# Nanobody mutations against a gammaproteobacterial dehydratase

The nanobody covered a largely helical surface of a dehydratase from Gammaproteobacteria, where hydrophobic side chains lay among polar and charged ones, bordered by loops.

Target sequence: MLDTQRDTPADYSDALYRVYFEVGEWQQIALGAISAFLLERSRDHPAFHFDPASVQRVDHGYALDLPMQLIPEVVRALAERNVAVYQVVRRGRV

Starting nanobody: QVQLVESGGGLVQVGGSLRLSCVVSGSVGDIDVMGWYRQAPGKRREMVADIFSDGGTKYAGSVKGRFTISRDNAKKTSYLQMNNVKPEDTGVYYCRLVSLQLYWGQGTQVTVSS

Modelled complex:
């Protein structure tokens, strides 16, 4: 079976992608936004187990593993808290 | 400004019970999630329980059925009722709050003795 949807926005599977969100962080507001959203989403998604301690502070942002379909949702969560987002870099499937 | 103070930790016998409390002081705004995490020596900090603003809860598989998280909004307090404790429940228990920002408490030690 060919996986023609891997590494594309059409990947609706539970596969995790390592993603870097470059953000204007102030007093952990960005971390709070990411954590609140992913904690809430994980309660309704049996295959997605989110641990806020797994979010890595790197460079000028955060790296974490999440399903493809949640990437734009994290961007929305950041924007709703007025967090500046400078880059969203999908570094690969985990 | 904002402080999370855990209490209720200590020594407890296997099969026993213990209740942890986390009191939030300061102005935090709307609270999205309150939770409890724990860390055993030499291990990574792990989720134990979360309670959401609508009262919904989520538990780690290892504590489901034994631990209960609750919150008292009037007192800005979260509770973790630990029943039928096991040696693997030993560790430092941290309160965690997610609101506009993410806050951690300093932790309280729970030691389960045989």
């Amino acid at each position: 079976m060919l996986d023609t949807q891997r590494d594309t926005p059409a990947d609706y599977s539970d596969a995790l992608y390592r993603v870097y969100f470059e953000v204007g962080e102030w007093q952990q507001i960005a971390l709070g936004a990411i954590s609140a959203f992913l904690l809430e989403r994980s309660r309704d998604h049996p295959a997605f187990h989110f641990d806020p301690a797994s979010v890595q502070r790197v460079d000028h942002g955060y790296a974490l593993d999440l399903p493809m379909q949640l990437i734009p949702e994290v961007v929305r969560a950041l924007a709703e808290r007025n967090v500046a987002v400078y880059q969203v870099v999908r570094r690969g499937r985990v | 400004q904002v402080q999370l103070v855990e209490s209720g930790g200590g020594l407890v016998q296997v099969g026993g019970s213990l209740r942890l409390s986390c009191v939030v002081s300061g102005s935090v705004g709307d609270i999205d999630v309150m939770g409890w995490y724990r860390q055993a020596p030499g291990k990574r900090r792990e989720m134990v329980a979360d309670i959401f603003s609508d009262g919904g809860t989520k538990y780690a598989g290892s504590v489901k059925g034994r631990f209960t998280i609750s919150r008292d909004n009037a007192k800005k307090t979260s509770y973790l009722q630990m029943n039928n404790v096991k040696p693997e429940d030993t560790g430092v228990y941290y309160c965690r709050l997610v609101s506009l920002q993410l806050y951690w408490g300093q932790g309280t030690q729970v030691t389960v003795s045989s």

All structures and changes in binding were predictions, not measurements. Numbering runs sequentially along each chain, without an antibody scheme. Each step mutated the reference, the best nanobody up to that point, and was compared with it.

## L100→Q

In CDR3, L100 hydrogen-bonded through its backbone to the target's R81. With L100→Q, predicted binding was essentially unaffected, and the reference stayed. Glutamine kept the bond, which needs no particular side chain.

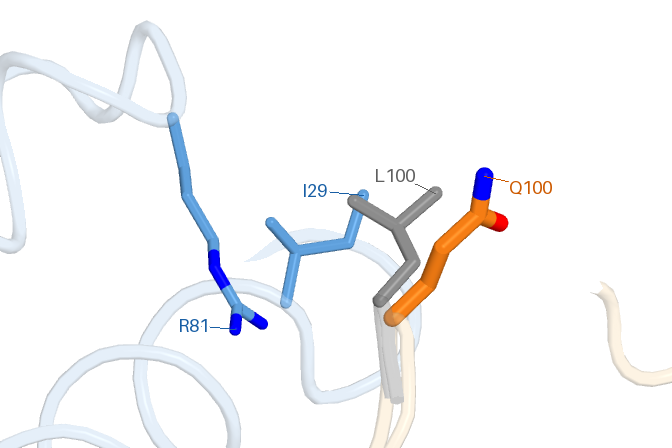
L100→Q near I29 and R81, with the old side chain gray, the new one orange and target residues blue. In every panel, a dashed line is a polar contact in that particular model; a bond that most other predictions lack is treated as absent in the text.

## D54→T

D54 in CDR2 formed a salt bridge with the target's R43. D54→T shifted predicted binding unfavorably and was dropped. The nanobody could not be placed reliably, perhaps because neutral threonine cannot offset the arginine's charge.

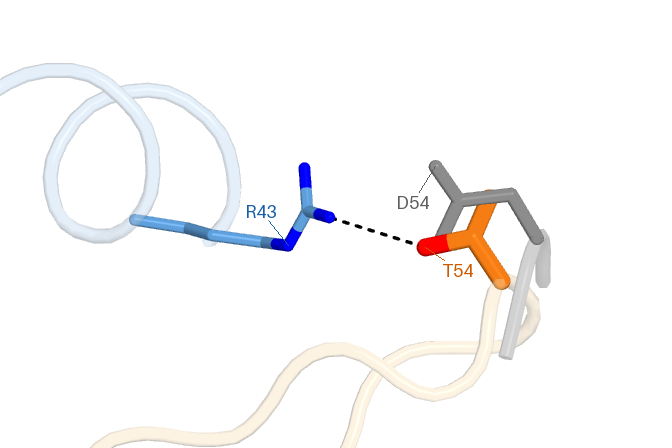
D54→T near the target's R43.

## L102→F

CDR3's L102 rested against the target's L31. The sequence containing L102→F was predicted to bind more loosely and was set aside. Its placement was uncertain; a rigid ring may fit less well here than leucine.

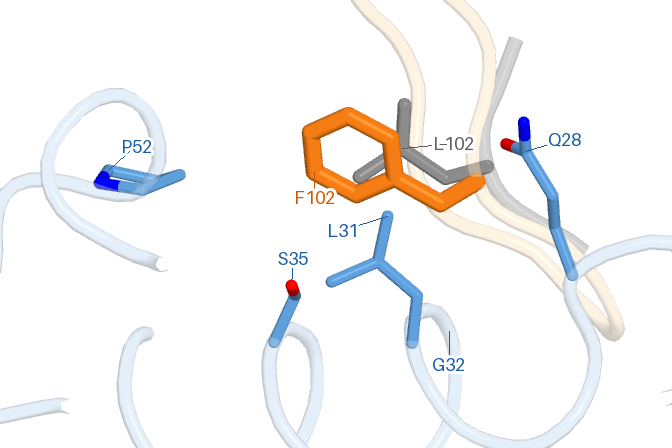
L102→F near the target's L31, S35 and P52.

## K58→E

K58 in CDR2 hydrogen-bonded to the side chain and backbone of the target's S42. Modelled binding suffered with K58→E, so lysine stayed. No dependable complex emerged. Glutamate reverses the charge and cannot donate hydrogen bonds as lysine does, which probably mattered.

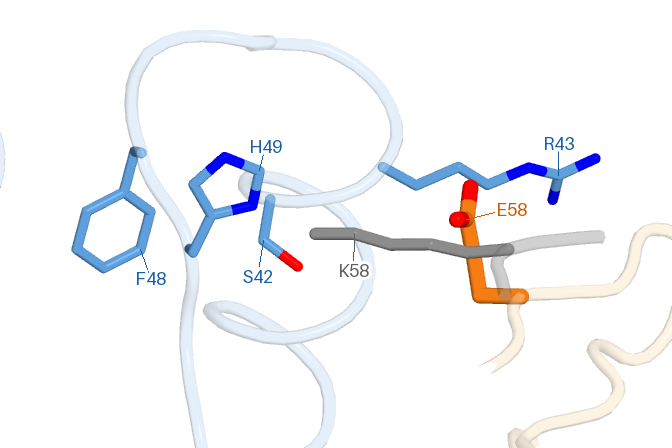
K58→E near the target's S42, R43 and F48.

## V98→I

CDR3's V98 lay against G32 and A36 on a target helix. V98→I left predicted binding about where it was and was not adopted. Isoleucine also reached the target's S35, suggesting room for an extra carbon but little reward.

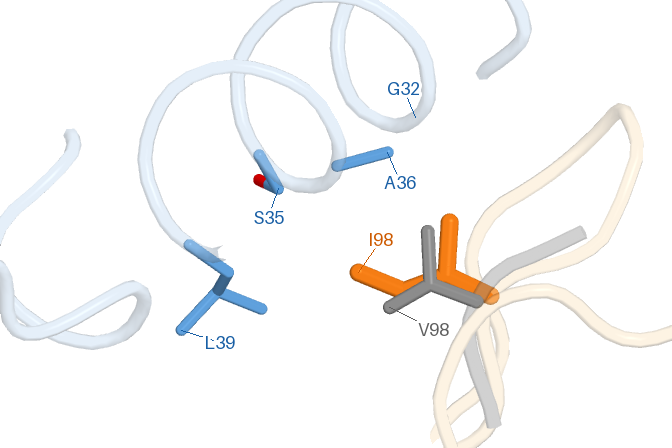
V98→I near the target's G32, S35 and A36.

## D32→V and D50→W

D32 in CDR1 formed a salt bridge with the target's R81, while D50 in CDR2 grazed its L39. The sequence with both mutations was expected to bind more loosely and was discarded. It had no trustworthy placement, and either the lost charge or the added bulk could have been responsible.

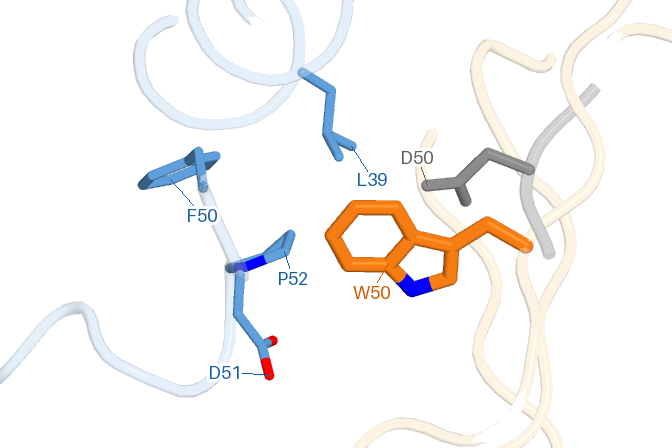
D50→W near the target's L39, F50 and P52.

## L102→Y

Tyrosine was next to replace L102, the partner of the target's L31. Computed binding suffered, and leucine remained. The complex was uncertain, as with phenylalanine, pointing to the ring more than the hydroxyl.

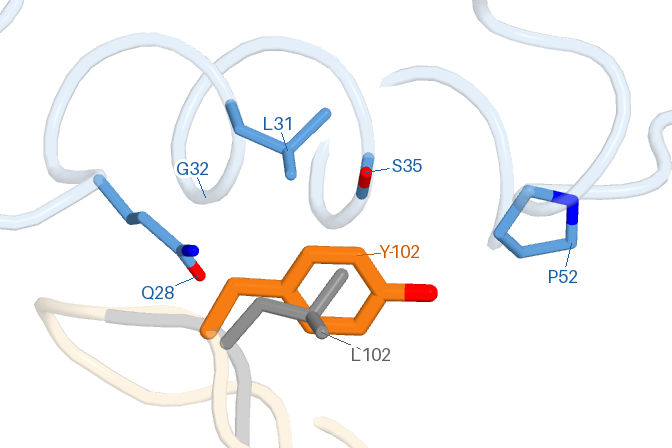
L102→Y near the target's L31, S35 and P52.

## V98→Y

V98 still sat against the target's G32 and A36. Placed in the reference, V98→Y moved predicted binding unfavorably and was rejected. No reliable arrangement was found. These small target residues let the helix come close, probably leaving space for isoleucine but not tyrosine.

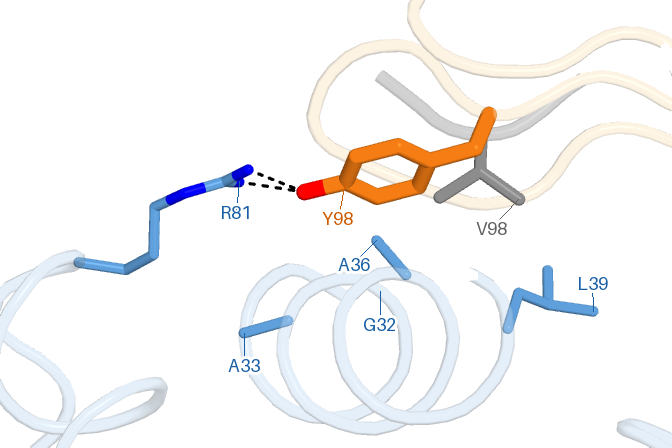
V98→Y near the target's G32, A36 and L39.

## L100→Q and Q101→T

L100 made its backbone bond to the target's R81, while Q101 hydrogen-bonded to the target's Q27 and leaned on Q27 and I29. The sequence containing both mutations was predicted to bind more tightly and became the reference.

T101 lay against the target's Q28 and hydrogen-bonded to its backbone, while Q100 only brushed the surface. The nanobody's K58, R96 and V98 gained packing against S42, L39 and S35, respectively. Since L100→Q alone had been neutral, the shorter threonine probably helped the loop settle, though it was never tested without Q100.

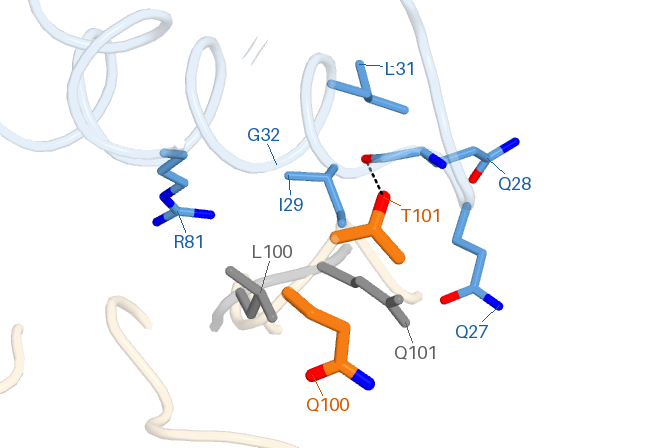
Q101→T and L100→Q near the target's Q27, Q28, I29 and R81.

## R96→N

R96 in CDR3 now pressed against the target's L39. With R96→N, predicted binding improved greatly, and the mutation was carried forward. Asparagine only skimmed the target's P52, so new contacts did not explain the gain. Removing a long, charged side chain from a hydrophobic patch may have relieved crowding or the cost of shedding water.

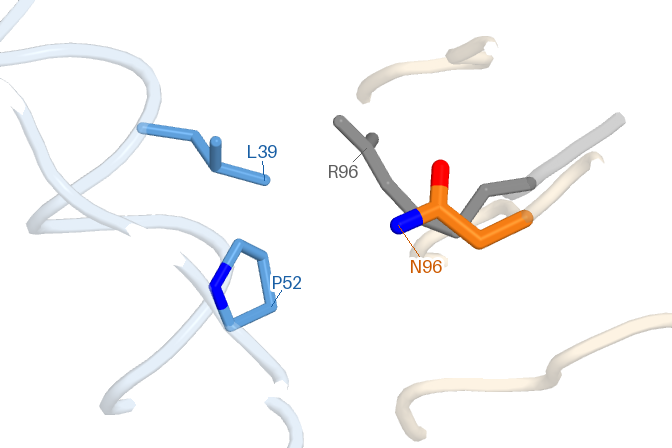
R96→N near the target's L39 and P52.

## F52→G

CDR2's F52 covered the target's L39, E40 and R43. F52→G left modelled binding roughly where it was, and phenylalanine was retained. Glycine hardly reached R43, but the nanobody's V33 and D50 closed against that arginine, and D50 took over the salt bridge from D54. This rearrangement may have compensated for the missing ring.

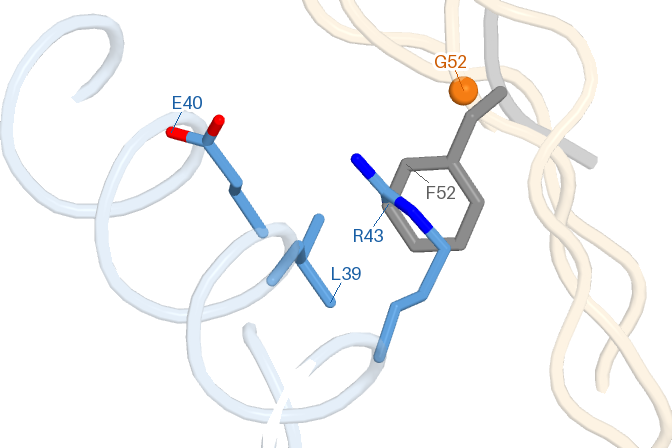
F52→G near the target's L39, E40 and R43.

## F52→I and V98→I

F52 lay over the target's L39, E40 and R43, and V98 against its G32, S35 and A36. The sequence with isoleucine at both positions was predicted to bind far more loosely and was dropped. It could not be placed reliably. V98→I had been tolerated in an earlier reference, which cast suspicion on the branched I52 without isolating it.

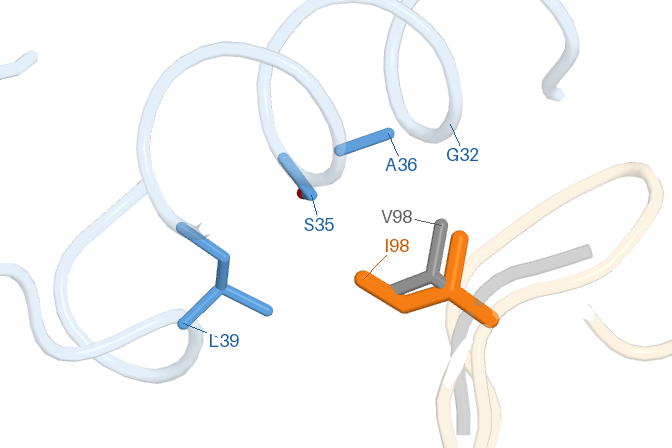
V98→I near the target's G32, S35 and A36.

## D50→E and S99→V

D50 lightly touched the target's L39, and CDR3's S99 hydrogen-bonded through its backbone to the target's R81. Predicted binding suffered badly with this pair, and neither was kept. With no dependable complex, a longer acid near leucine could not be distinguished from a disturbed CDR3 as the cause.

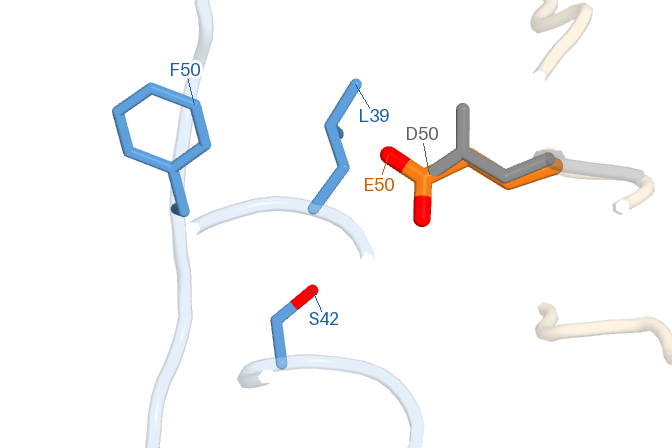
D50→E near the target's L39, S42 and F50.

## D32→E

D32 paired with the target's R81. D32→E left expected binding about level and was not retained. Glutamate made no lasting contact, and the nanobody's V98 lost touch with the target's G32. The salt bridge therefore appeared dispensable in this reference.

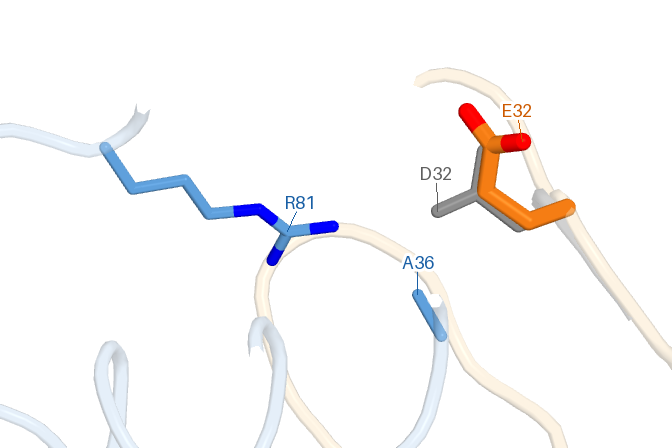
D32→E near the target's A36 and R81.

## F52→W

F52 still spanned the target's L39, E40 and R43. The sequence containing F52→W was predicted to bind more tightly and became the reference.

Tryptophan kept the packing against L39 and R43 and added a hydrogen bond to E40. Its ring offers both a broad face and an NH donor, which plausibly suited this mixed patch. The gain came despite the nanobody's V33 losing contact with L39, and V98 with G32 and S35.

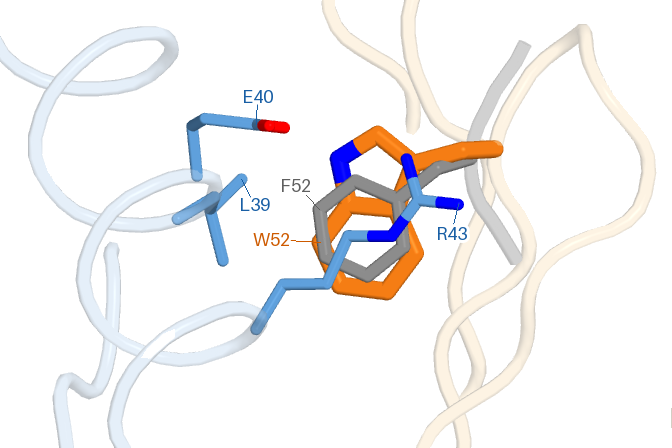
F52→W near the target's L39, E40 and R43.

## T101→N

T101 rested on the target's Q28 and hydrogen-bonded to its backbone. With T101→N, computed binding suffered severely, so threonine stayed. Asparagine bonded to the backbone of the target's Q27 instead. The nanobody's Y37 gained contact with D51 and Q100 a backbone bond to R81, but these apparently could not replace the hold on Q28.

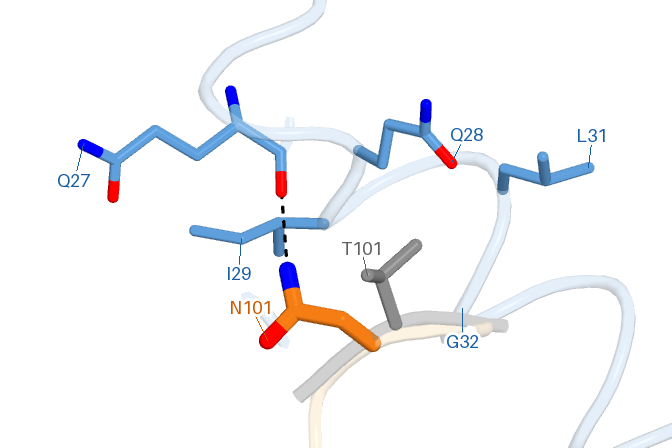
T101→N near the target's Q27, Q28 and I29.

## T101→M

Methionine next replaced T101, which supplied both packing and a hydrogen bond at the target's Q28. It shifted predicted binding very unfavorably and was discarded. M101 lay against Q27 and Q28 without that bond, suggesting that packing alone was insufficient.

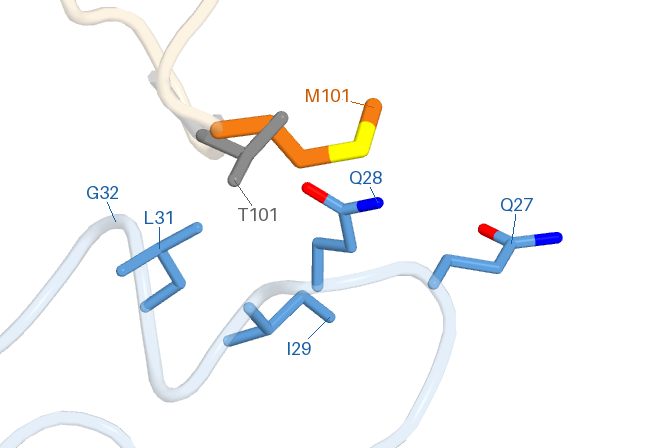
T101→M near the target's Q27, Q28 and I29.

## D32→Y and T101→Y

By now D32 only grazed the target's A36 and R81, while T101 held its Q28. The sequence with both tyrosines was expected to bind much more loosely and was rejected. Its placement was unreliable. The loss fitted the other replacements of T101, but Y32 may also have contributed.

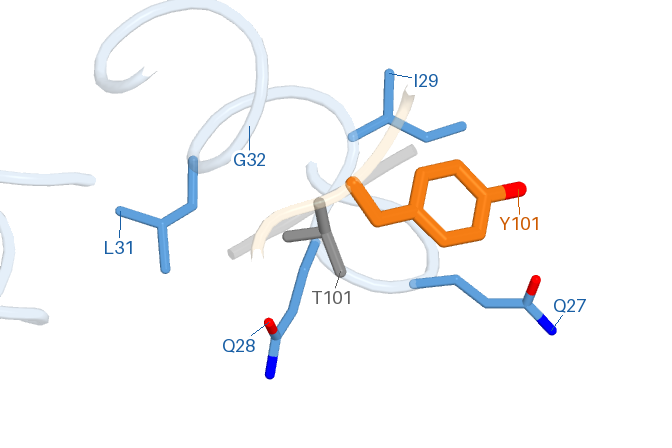
T101→Y near the target's Q27, Q28 and I29.

## L102→F

In this reference, L102 touched the target's L31 and P52. Predicted binding suffered greatly with L102→F, and leucine was kept.

The ring retained those partners and reached the target's S35, while the nanobody's V33, Y37 and R45 gained contacts with L39, D51 and A53, respectively. However, K58 lost its packing against S42, and T101 its bond to Q28. The larger side chain probably pushed the nanobody out of register.

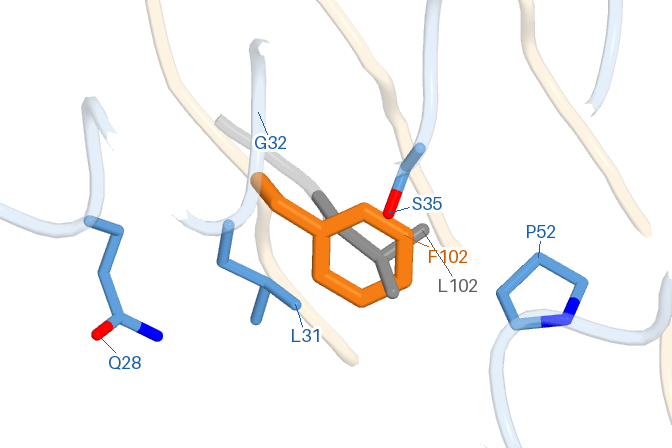
L102→F near the target's L31, S35 and P52.

## The resulting nanobody

The best design carried F52→W, R96→N, L100→Q and Q101→T. Its predicted binding was far better than the start's, and its interface was modelled with confidence.

Final sequence: QVQLVESGGGLVQVGGSLRLSCVVSGSVGDIDVMGWYRQAPGKRREMVADIWSDGGTKYAGSVKGRFTISRDNAKKTSYLQMNNVKPEDTGVYYCNLVSQTLYWGQGTQVTVSS

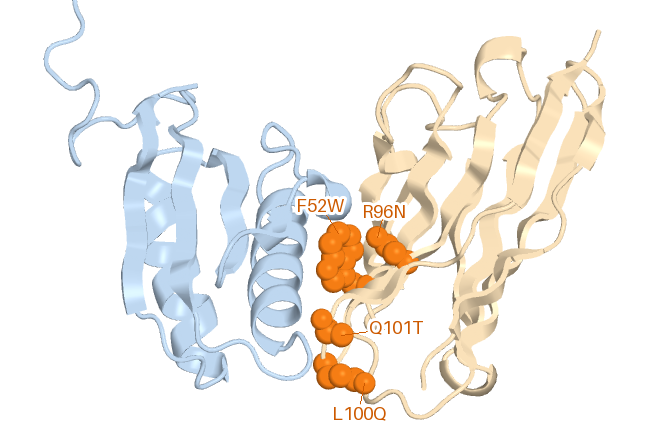
The final complex, with the target pale blue, the nanobody pale orange and side chains that differ from the start as orange spheres.

## What the target favored

In CDR2, the predictions favored tryptophan at 52, covering the target's L39 and R43 and bonding to E40, although glycine did about as well as phenylalanine. They also favored an acid at 54 opposite R43, and lysine at 58, which ended up bonding to the backbones of the target's S42 and F48.

In CDR3, they favored compact side chains: asparagine over arginine at 96, valine or isoleucine at 98 against the target's A36, threonine at 101 bonding to its Q28, and leucine at 102 against its L31 and P52. The framework's Y37 and W104, never varied, added aromatic packing around the target's P52 and A53. Position 100 tolerated glutamine, and the salt bridge to R81 seemed optional.

The changes to avoid, by these predictions, were aromatic rings at 98 or 102, threonine at 54, charge reversal at 58, and replacements at 101 that gave up the bond to Q28.